Scientist: The target is a bacterial nucleotidyltransferase domain-containing protein.

Target sequence: MRQEDILKIRRLLEHRREEHERVLWEEVDRITAAASELGIRRVILFGSLLEKKAGLTTDLDLIIVWDTPLSFLERTVELYRRLRPRVAADLLVYTPSEMERMADTPLVRRALEQGKVLYEA

Starting minibinder: MTREEAKRLIRAELDELVKRGKGVTEEEAEEFLEEASRRIDEASDSRFGRRAFIWLSALREFGERSR

Here is the predicted structure of the unmutated complex.
Amino acid sequence: MRQEDILKIRRLLEHRREEHERVLWEEVDRITAAASELGIRRVILFGSLLEKKAGLTTDLDLIIVWDTPLSFLERTVELYRRLRPRVAADLLVYTPSEMERMADTPLVRRALEQGKVLYEA
Amino acid sequence: MTREEAKRLIRAELDELVKRGKGVTEEEAEEFLEEASRRIDEASDSRFGRRAFIWLSALREFGERSR
Repeated sequence: MRQEDILKIRRLLEHRREEHERVLWEEVDRITAAASELGIRRVILFGSLLEKKAGLTTDLDLIIVWDTPLSFLERTVELYRRLRPRVAADLLVYTPSEMERMADTPLVRRALEQGKVLYEA
Repeated sequence: MTREEAKRLIRAELDELVKRGKGVTEEEAEEFLEEASRRIDEASDSRFGRRAFIWLSALREFGERSR
């Protein structure tokens, strides 16, 4: 393989990484823009996107605080149906009272300590 | 861990939530499992394990804090 070809491959891969990162942040913007219409109280980004530059397989990890009578499992399915993420996304959906109860659990505490609040009503 | 093992672990946690009965029905667990299974299948070979870990942690911790 010629040196010229190696350089072309590196540039293509970096372009695809940058494009994936841009798509991830565009999806964040789309979801946070929808939050007020859905009655969402808070959106917290955590995980891989905050920890380092996005790779080609980086997921979008969100904690969503939603004041809803739906059960824990129902509201998760409902938000996937309503938001229809365009990227690989993990949506963890809690009510405001659950967030208070869950704040010192390992997963939620780490997300609150290391995460970024993207939206708050 | 394989994708099938991940799905079985998620089902086991869902079964525990239904057993406790706090606002969680078997029908809701089946719908959630279908969605979670789709997300596990769609994940890359390098990422599905992390996704499963996040879901299992969330389900287990929620179950522990629901009385």

Colleague: Every structure and every effect on binding here comes from computation rather than measurement.

Scientist: What does I54L/F62W do? In the binder's third helix, I54 rests on target L92, and F62 on target F72 and E98.

Colleague: Predicted affinity is higher, and this mutant becomes the working design. L54 keeps target L92 and adds F46, D90 and L107. W62 keeps target F72, reaches M102 and hydrogen-bonds to E98. Leucine's shape and tryptophan's larger ring, with its NH donor, probably fit better, though their contributions cannot be separated.

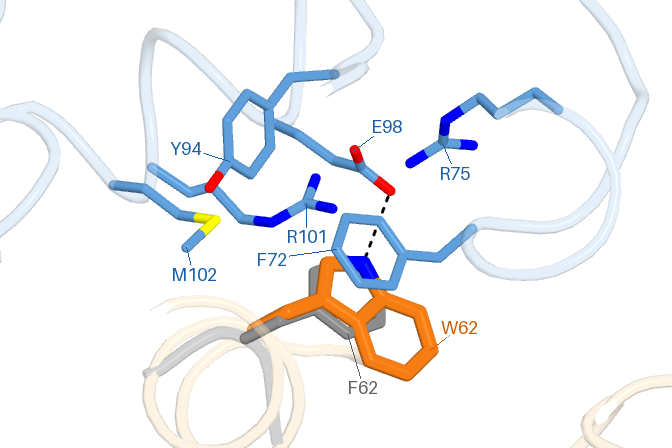
F62W near target F72, E98 and M102, with the old side chain gray, the new one orange and target residues blue. The close-ups each come from a single predicted structure, whose polar contacts are dashed; the description keeps to bonds found in a majority of the models.

Scientist: And A58G/E61K, in the same helix? A58 only grazes target F72, L92, Y94 and L107, while E61 hydrogen-bonds to target T105 and the backbone of L107.

Colleague: The predicted effect is strongly negative, with no reliable bound structure. Lysine cannot accept hydrogen bonds as glutamate does, and glycine may loosen the helix.

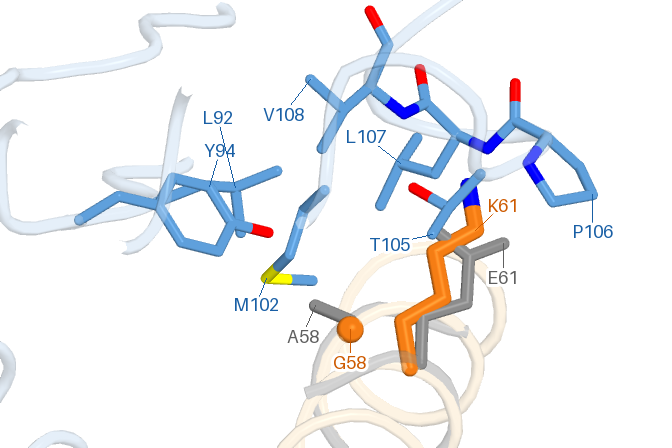
E61K and A58G, overlaid on the working design's pose, near target L92, T105 and L107.

Scientist: What about F32Y/E61P? F32, in the second helix, lies against target L73, T76 and V77, and E61 holds target T105 and L107.

Colleague: This pair is predicted to impair binding severely, and the binder cannot be placed with confidence. Proline removes the carboxylate and tends to break helices, while tyrosine may bring a hydroxyl into a largely nonpolar patch.

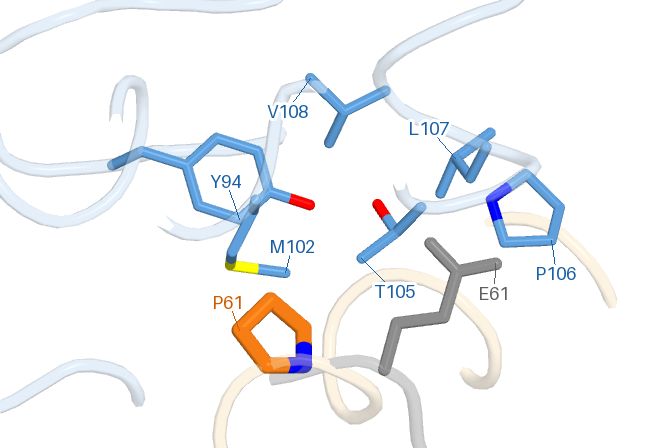
E61P, overlaid on the working design's pose, near target T105, P106 and L107.

Scientist: How does E35L/R65V fare? E35 touches target Y80. R65, near the binder's C-terminus, contacts target M102 and T105, hydrogen-bonds to the R101 backbone and forms a salt bridge with D104.

Colleague: Predicted affinity is about the same, so neither substitution is kept. L35 touches target V77 and Y80, and V65 touches R101 and M102 without the polar bonds. Either both matter little, or a gain offsets a loss.

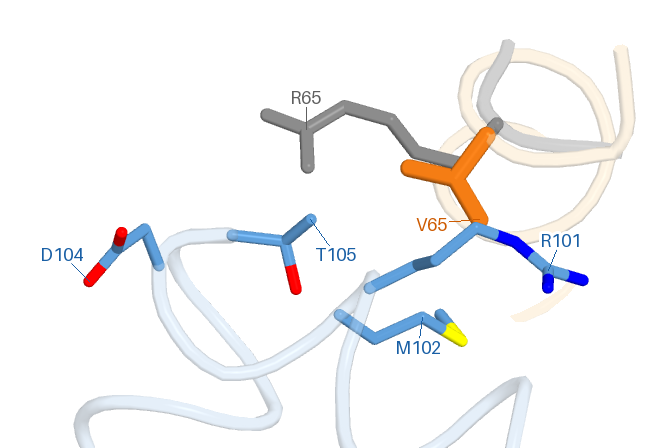
R65V near target R101, M102, D104 and T105.

Scientist: And L14I/E31R/S46G/R65M? L14, in the first helix, touches target L73. E31 skims target V77 and R81, loop residue S46 skims T57, and R65 bridges to D104.

Colleague: The predicted effect is neutral, and the working design stands. I14 keeps target L73, R31 forms a salt bridge with E74, and G46 makes no lasting contact. M65 lies along target E98, R101 and M102. The D104 bridge again looks dispensable.

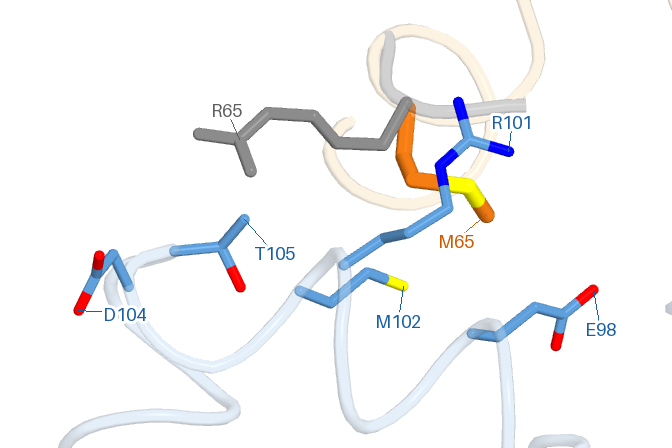
R65M near target E98, R101, M102 and D104.

Scientist: What happens with E35D/R39T? Both original residues lean on target Y80 from the second helix.

Colleague: Predicted affinity is far lower. D35 touches target V77 instead, and T39 loses steady contact. These shorter side chains apparently cannot reach Y80, and both are poorer helix formers.

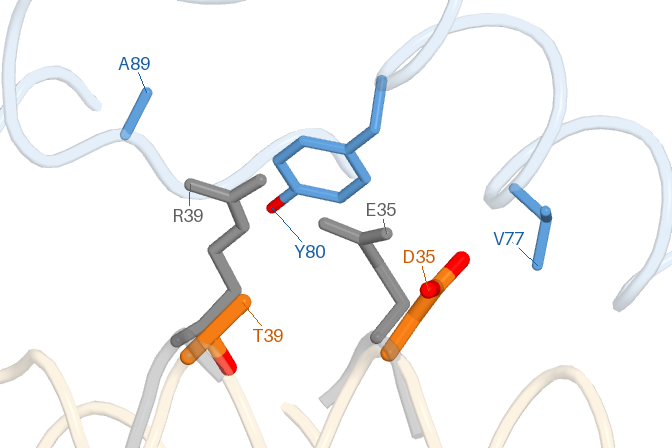
E35D and R39T near target V77, Y80 and A89.

Scientist: What about L54I/W55Y? L54 sits among target F46, D90, L92 and L107, and W55 against target T76, Y80 and L92.

Colleague: The predicted effect is strongly negative, with no dependable binding mode. The starting design accommodates isoleucine at 54, so tyrosine or the combination may be responsible, but the contacts do not explain it.

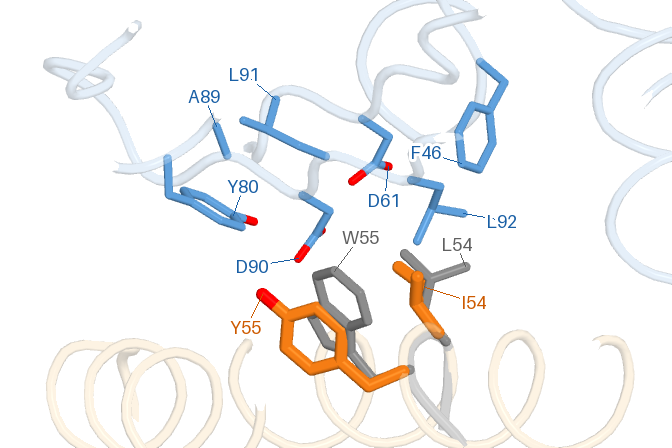
L54I and W55Y, overlaid on the working design's pose, near target F46, Y80, D90 and L92.

Scientist: And E35L/S44P/W55Q/S66Q? E35 touches target Y80, loop residue S44 touches T57, and W55 covers T76, Y80 and L92. S66 has no regular partner.

Colleague: Together they are predicted to improve binding, and all four join the working design. L35 spans target V77 and Y80, P44 keeps T57, Q66 brushes R101, and Q55 makes no stable contact. Binder R39 gains a salt bridge to target D90 and a hydrogen bond to the A89 backbone. Removing the bulky tryptophan may give R39 room, but no single substitution can be credited.

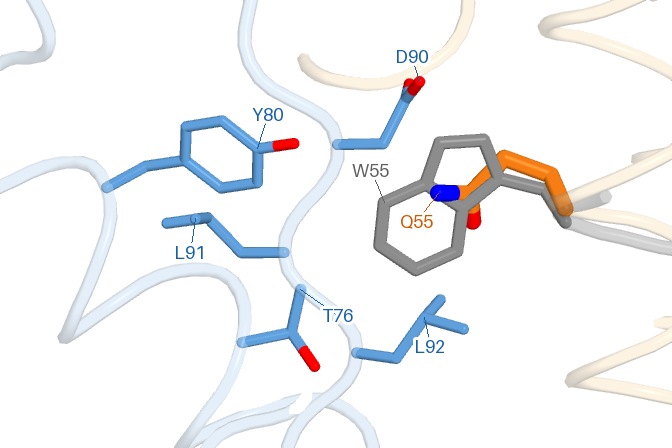
W55Q near target T76, Y80, D90 and L92.

Scientist: How about L35M/R47G/L54R/E61D? L35 touches target V77 and Y80, and loop residue R47 hydrogen-bonds to the target's T57 backbone. L54 meets target F46, D90 and L107, and E61 holds T105 through L107.

Colleague: Predicted affinity is much lower. M35 keeps its partners, but G47 lets go. R54 trades nonpolar contacts for salt bridges with target D61 and D90, while binder R50 loses its own bridges to them. D61 of the binder touches only target T105, probably being too short to reach the L107 backbone.

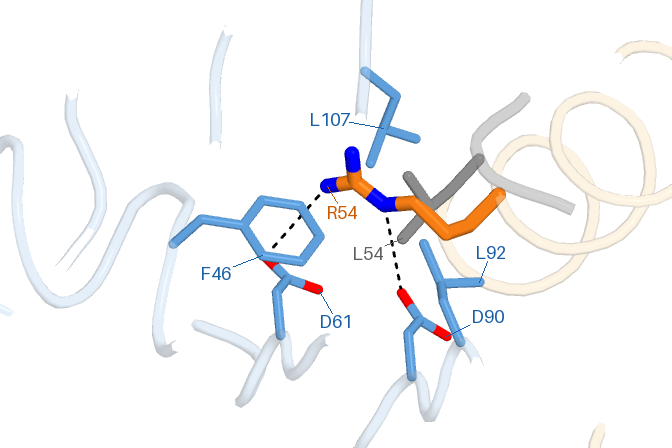
L54R near target F46, D61, D90 and L107.

Scientist: And L35I/R47K/Q55M/E61W? L35 contacts target V77 and Y80, R47 bonds to T57, Q55 has no steady partner, and E61 bonds to T105 and L107.

Colleague: This mutant is predicted to impair binding greatly. I35 keeps its partners, K47 touches target T57 without the hydrogen bond, and M55 stays unengaged. W61 shifts to target Y94, E98, R101 and M102. That new packing seemingly cannot replace the lost hydrogen bonds.

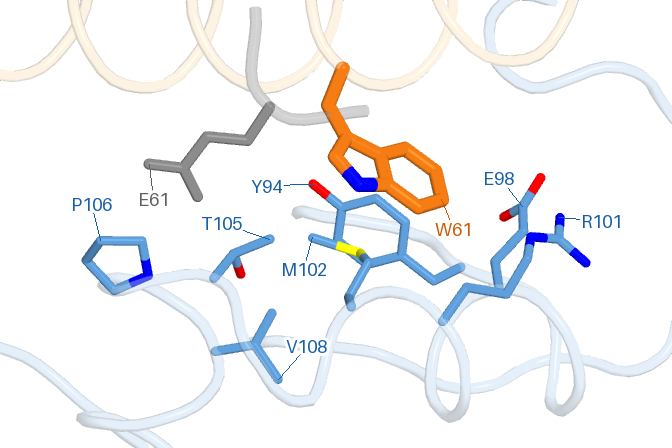
E61W near target Y94, E98, R101, M102 and T105.

Scientist: What does L35I/L59K do? L35 lies on target V77 and Y80, and L59, in the third helix, only brushes target F72 and L73.

Colleague: The predicted effect is strongly negative, and no trustworthy complex emerges. Lysine may put a charge beside a hydrophobic patch, though isoleucine appears only in unfavorable mutants and could contribute.

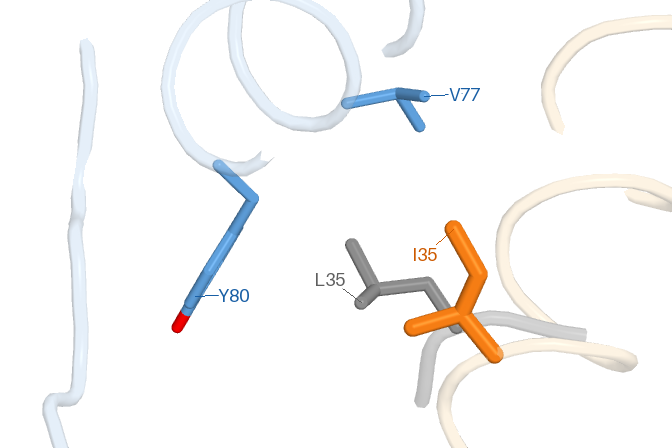
L35I, overlaid on the working design's pose, near target V77 and Y80.

Scientist: What about L14F/E28S/L54A/E61M? L14 touches target L73, and E28, in the second helix, hydrogen-bonds to target S71. L54 meets target F46, D90 and L107, and E61 bonds to T105 and L107.

Colleague: Predicted affinity is far lower, with the binder's placement uncertain. Alanine probably leaves a gap, and methionine cannot reproduce glutamate's hydrogen bonds, but any of the four could contribute.

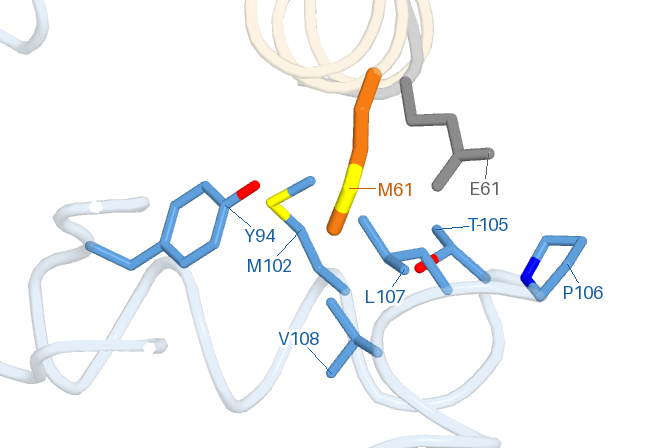
E61M near target T105, P106 and L107.

Scientist: And E28Q/S46E? Besides bonding to target S71, E28 touches L73 and sits close to the like-charged E74. S46 just skims target T57.

Colleague: Predicted affinity is essentially unchanged, so the working design stays. Q28 hydrogen-bonds to target S71 and E74, and E46 to T57. These bonds may add little because water competes for such polar groups.

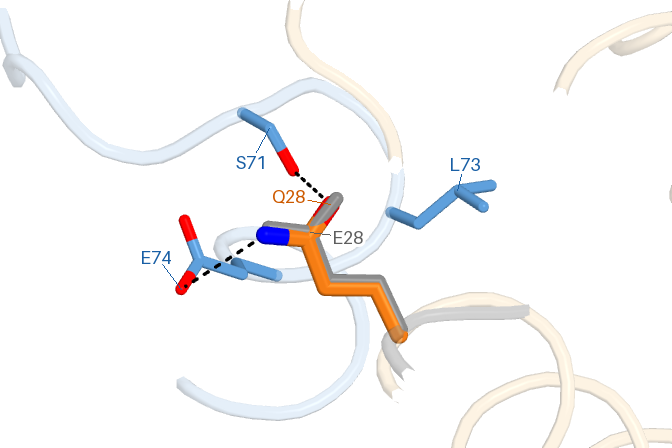
E28Q near target S71, L73 and E74.

Scientist: How does F32I/A58F fare? F32 covers target L73, T76 and V77, and A58 touches target L92.

Colleague: The pair is predicted to impair binding sharply. F58 reaches target F72, L92 and Y94, but I32 gives up T76 and V77, touching F72 and L73. Binder L14 and V24 both lose target L73. A smaller side chain at 32 and a bulkier one at 58 may shift how the helices sit.

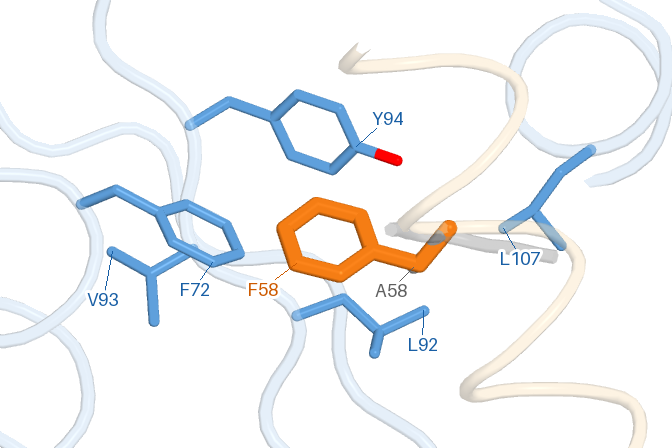
A58F near target F72, L92 and Y94.

Scientist: And F32E/R39Y/R47Y/L54Q? F32 and L54 fill the largely nonpolar patches around target L73 and F46. R39 bonds to target A89 and D90, and R47 to T57.

Colleague: The predicted effect is strongly negative, leaving no credible bound arrangement. Two hydrophobic side chains turn polar and two arginines leave an acidic region, so several losses probably add up.

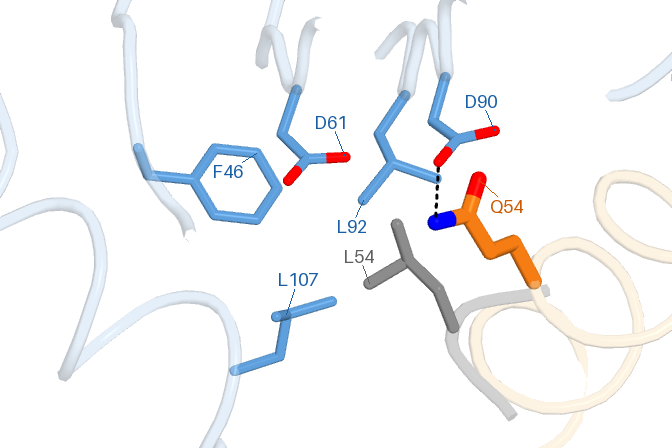
L54Q near target F46, D90, L92 and L107.

Scientist: What about R39L/R65Y? R39 touches target Y80 and bonds to A89 and D90, while R65 bonds to target R101 and D104.

Colleague: Predicted affinity is much lower. L39 keeps only target Y80. Y65 touches target R101, M102 and T105, while binder W62 loses its packing against target Y94 and E98. Since other mutants tolerate losing R65, the loss of R39 is the likelier cause, although tyrosine may also disturb W62.

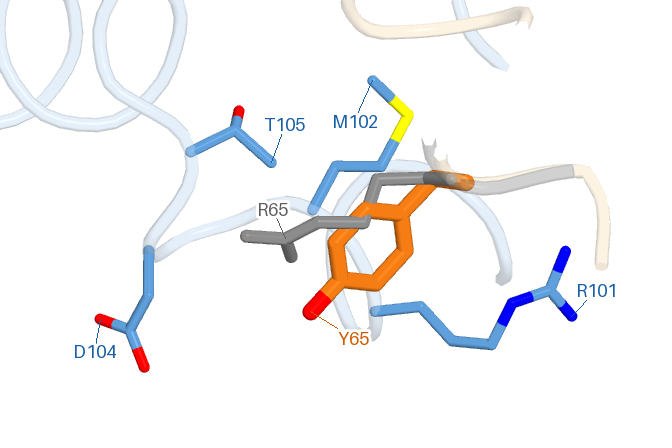
R65Y near target R101, M102, D104 and T105.

Scientist: Which design comes out best overall?

Colleague: The one carrying E35L/S44P/I54L/W55Q/F62W/S66Q. Its predicted affinity is higher than the starting design's, and its interface is modelled with confidence.

Final sequence: MTREEAKRLIRAELDELVKRGKGVTEEEAEEFLELASRRIDEAPDSRFGRRAFLQLSALREWGERQR

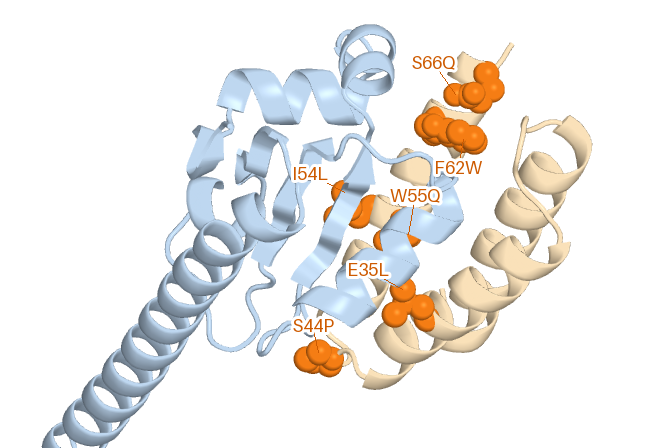
The final complex, with the target pale blue, the binder pale orange and side chains differing from the start as orange spheres.

Scientist: What does this target want from a binder?

Colleague: The predictions favor hydrophobic side chains fitted to its nonpolar patches: binder F32 and L35 over target L73, T76, V77 and Y80, L54 against target F46 and L107, a small A58 by target L92, and W62 between target F72 and M102. They also favor glutamate at 61 for target T105 and the L107 backbone, and arginines at 39 and 47 for target D90 and T57. Binder R50 and R51 complement the target's acidic D59, D61 and D90, though neither is varied.

Binder positions 31, 46 and 65 look more forgiving, and 55 needs no aromatic ring. The predictions argue against replacing E61 or R39, putting polar side chains at 32, 54 or 59, and adding bulk at 58. Because every mutant combines substitutions, each of these preferences remains an inference.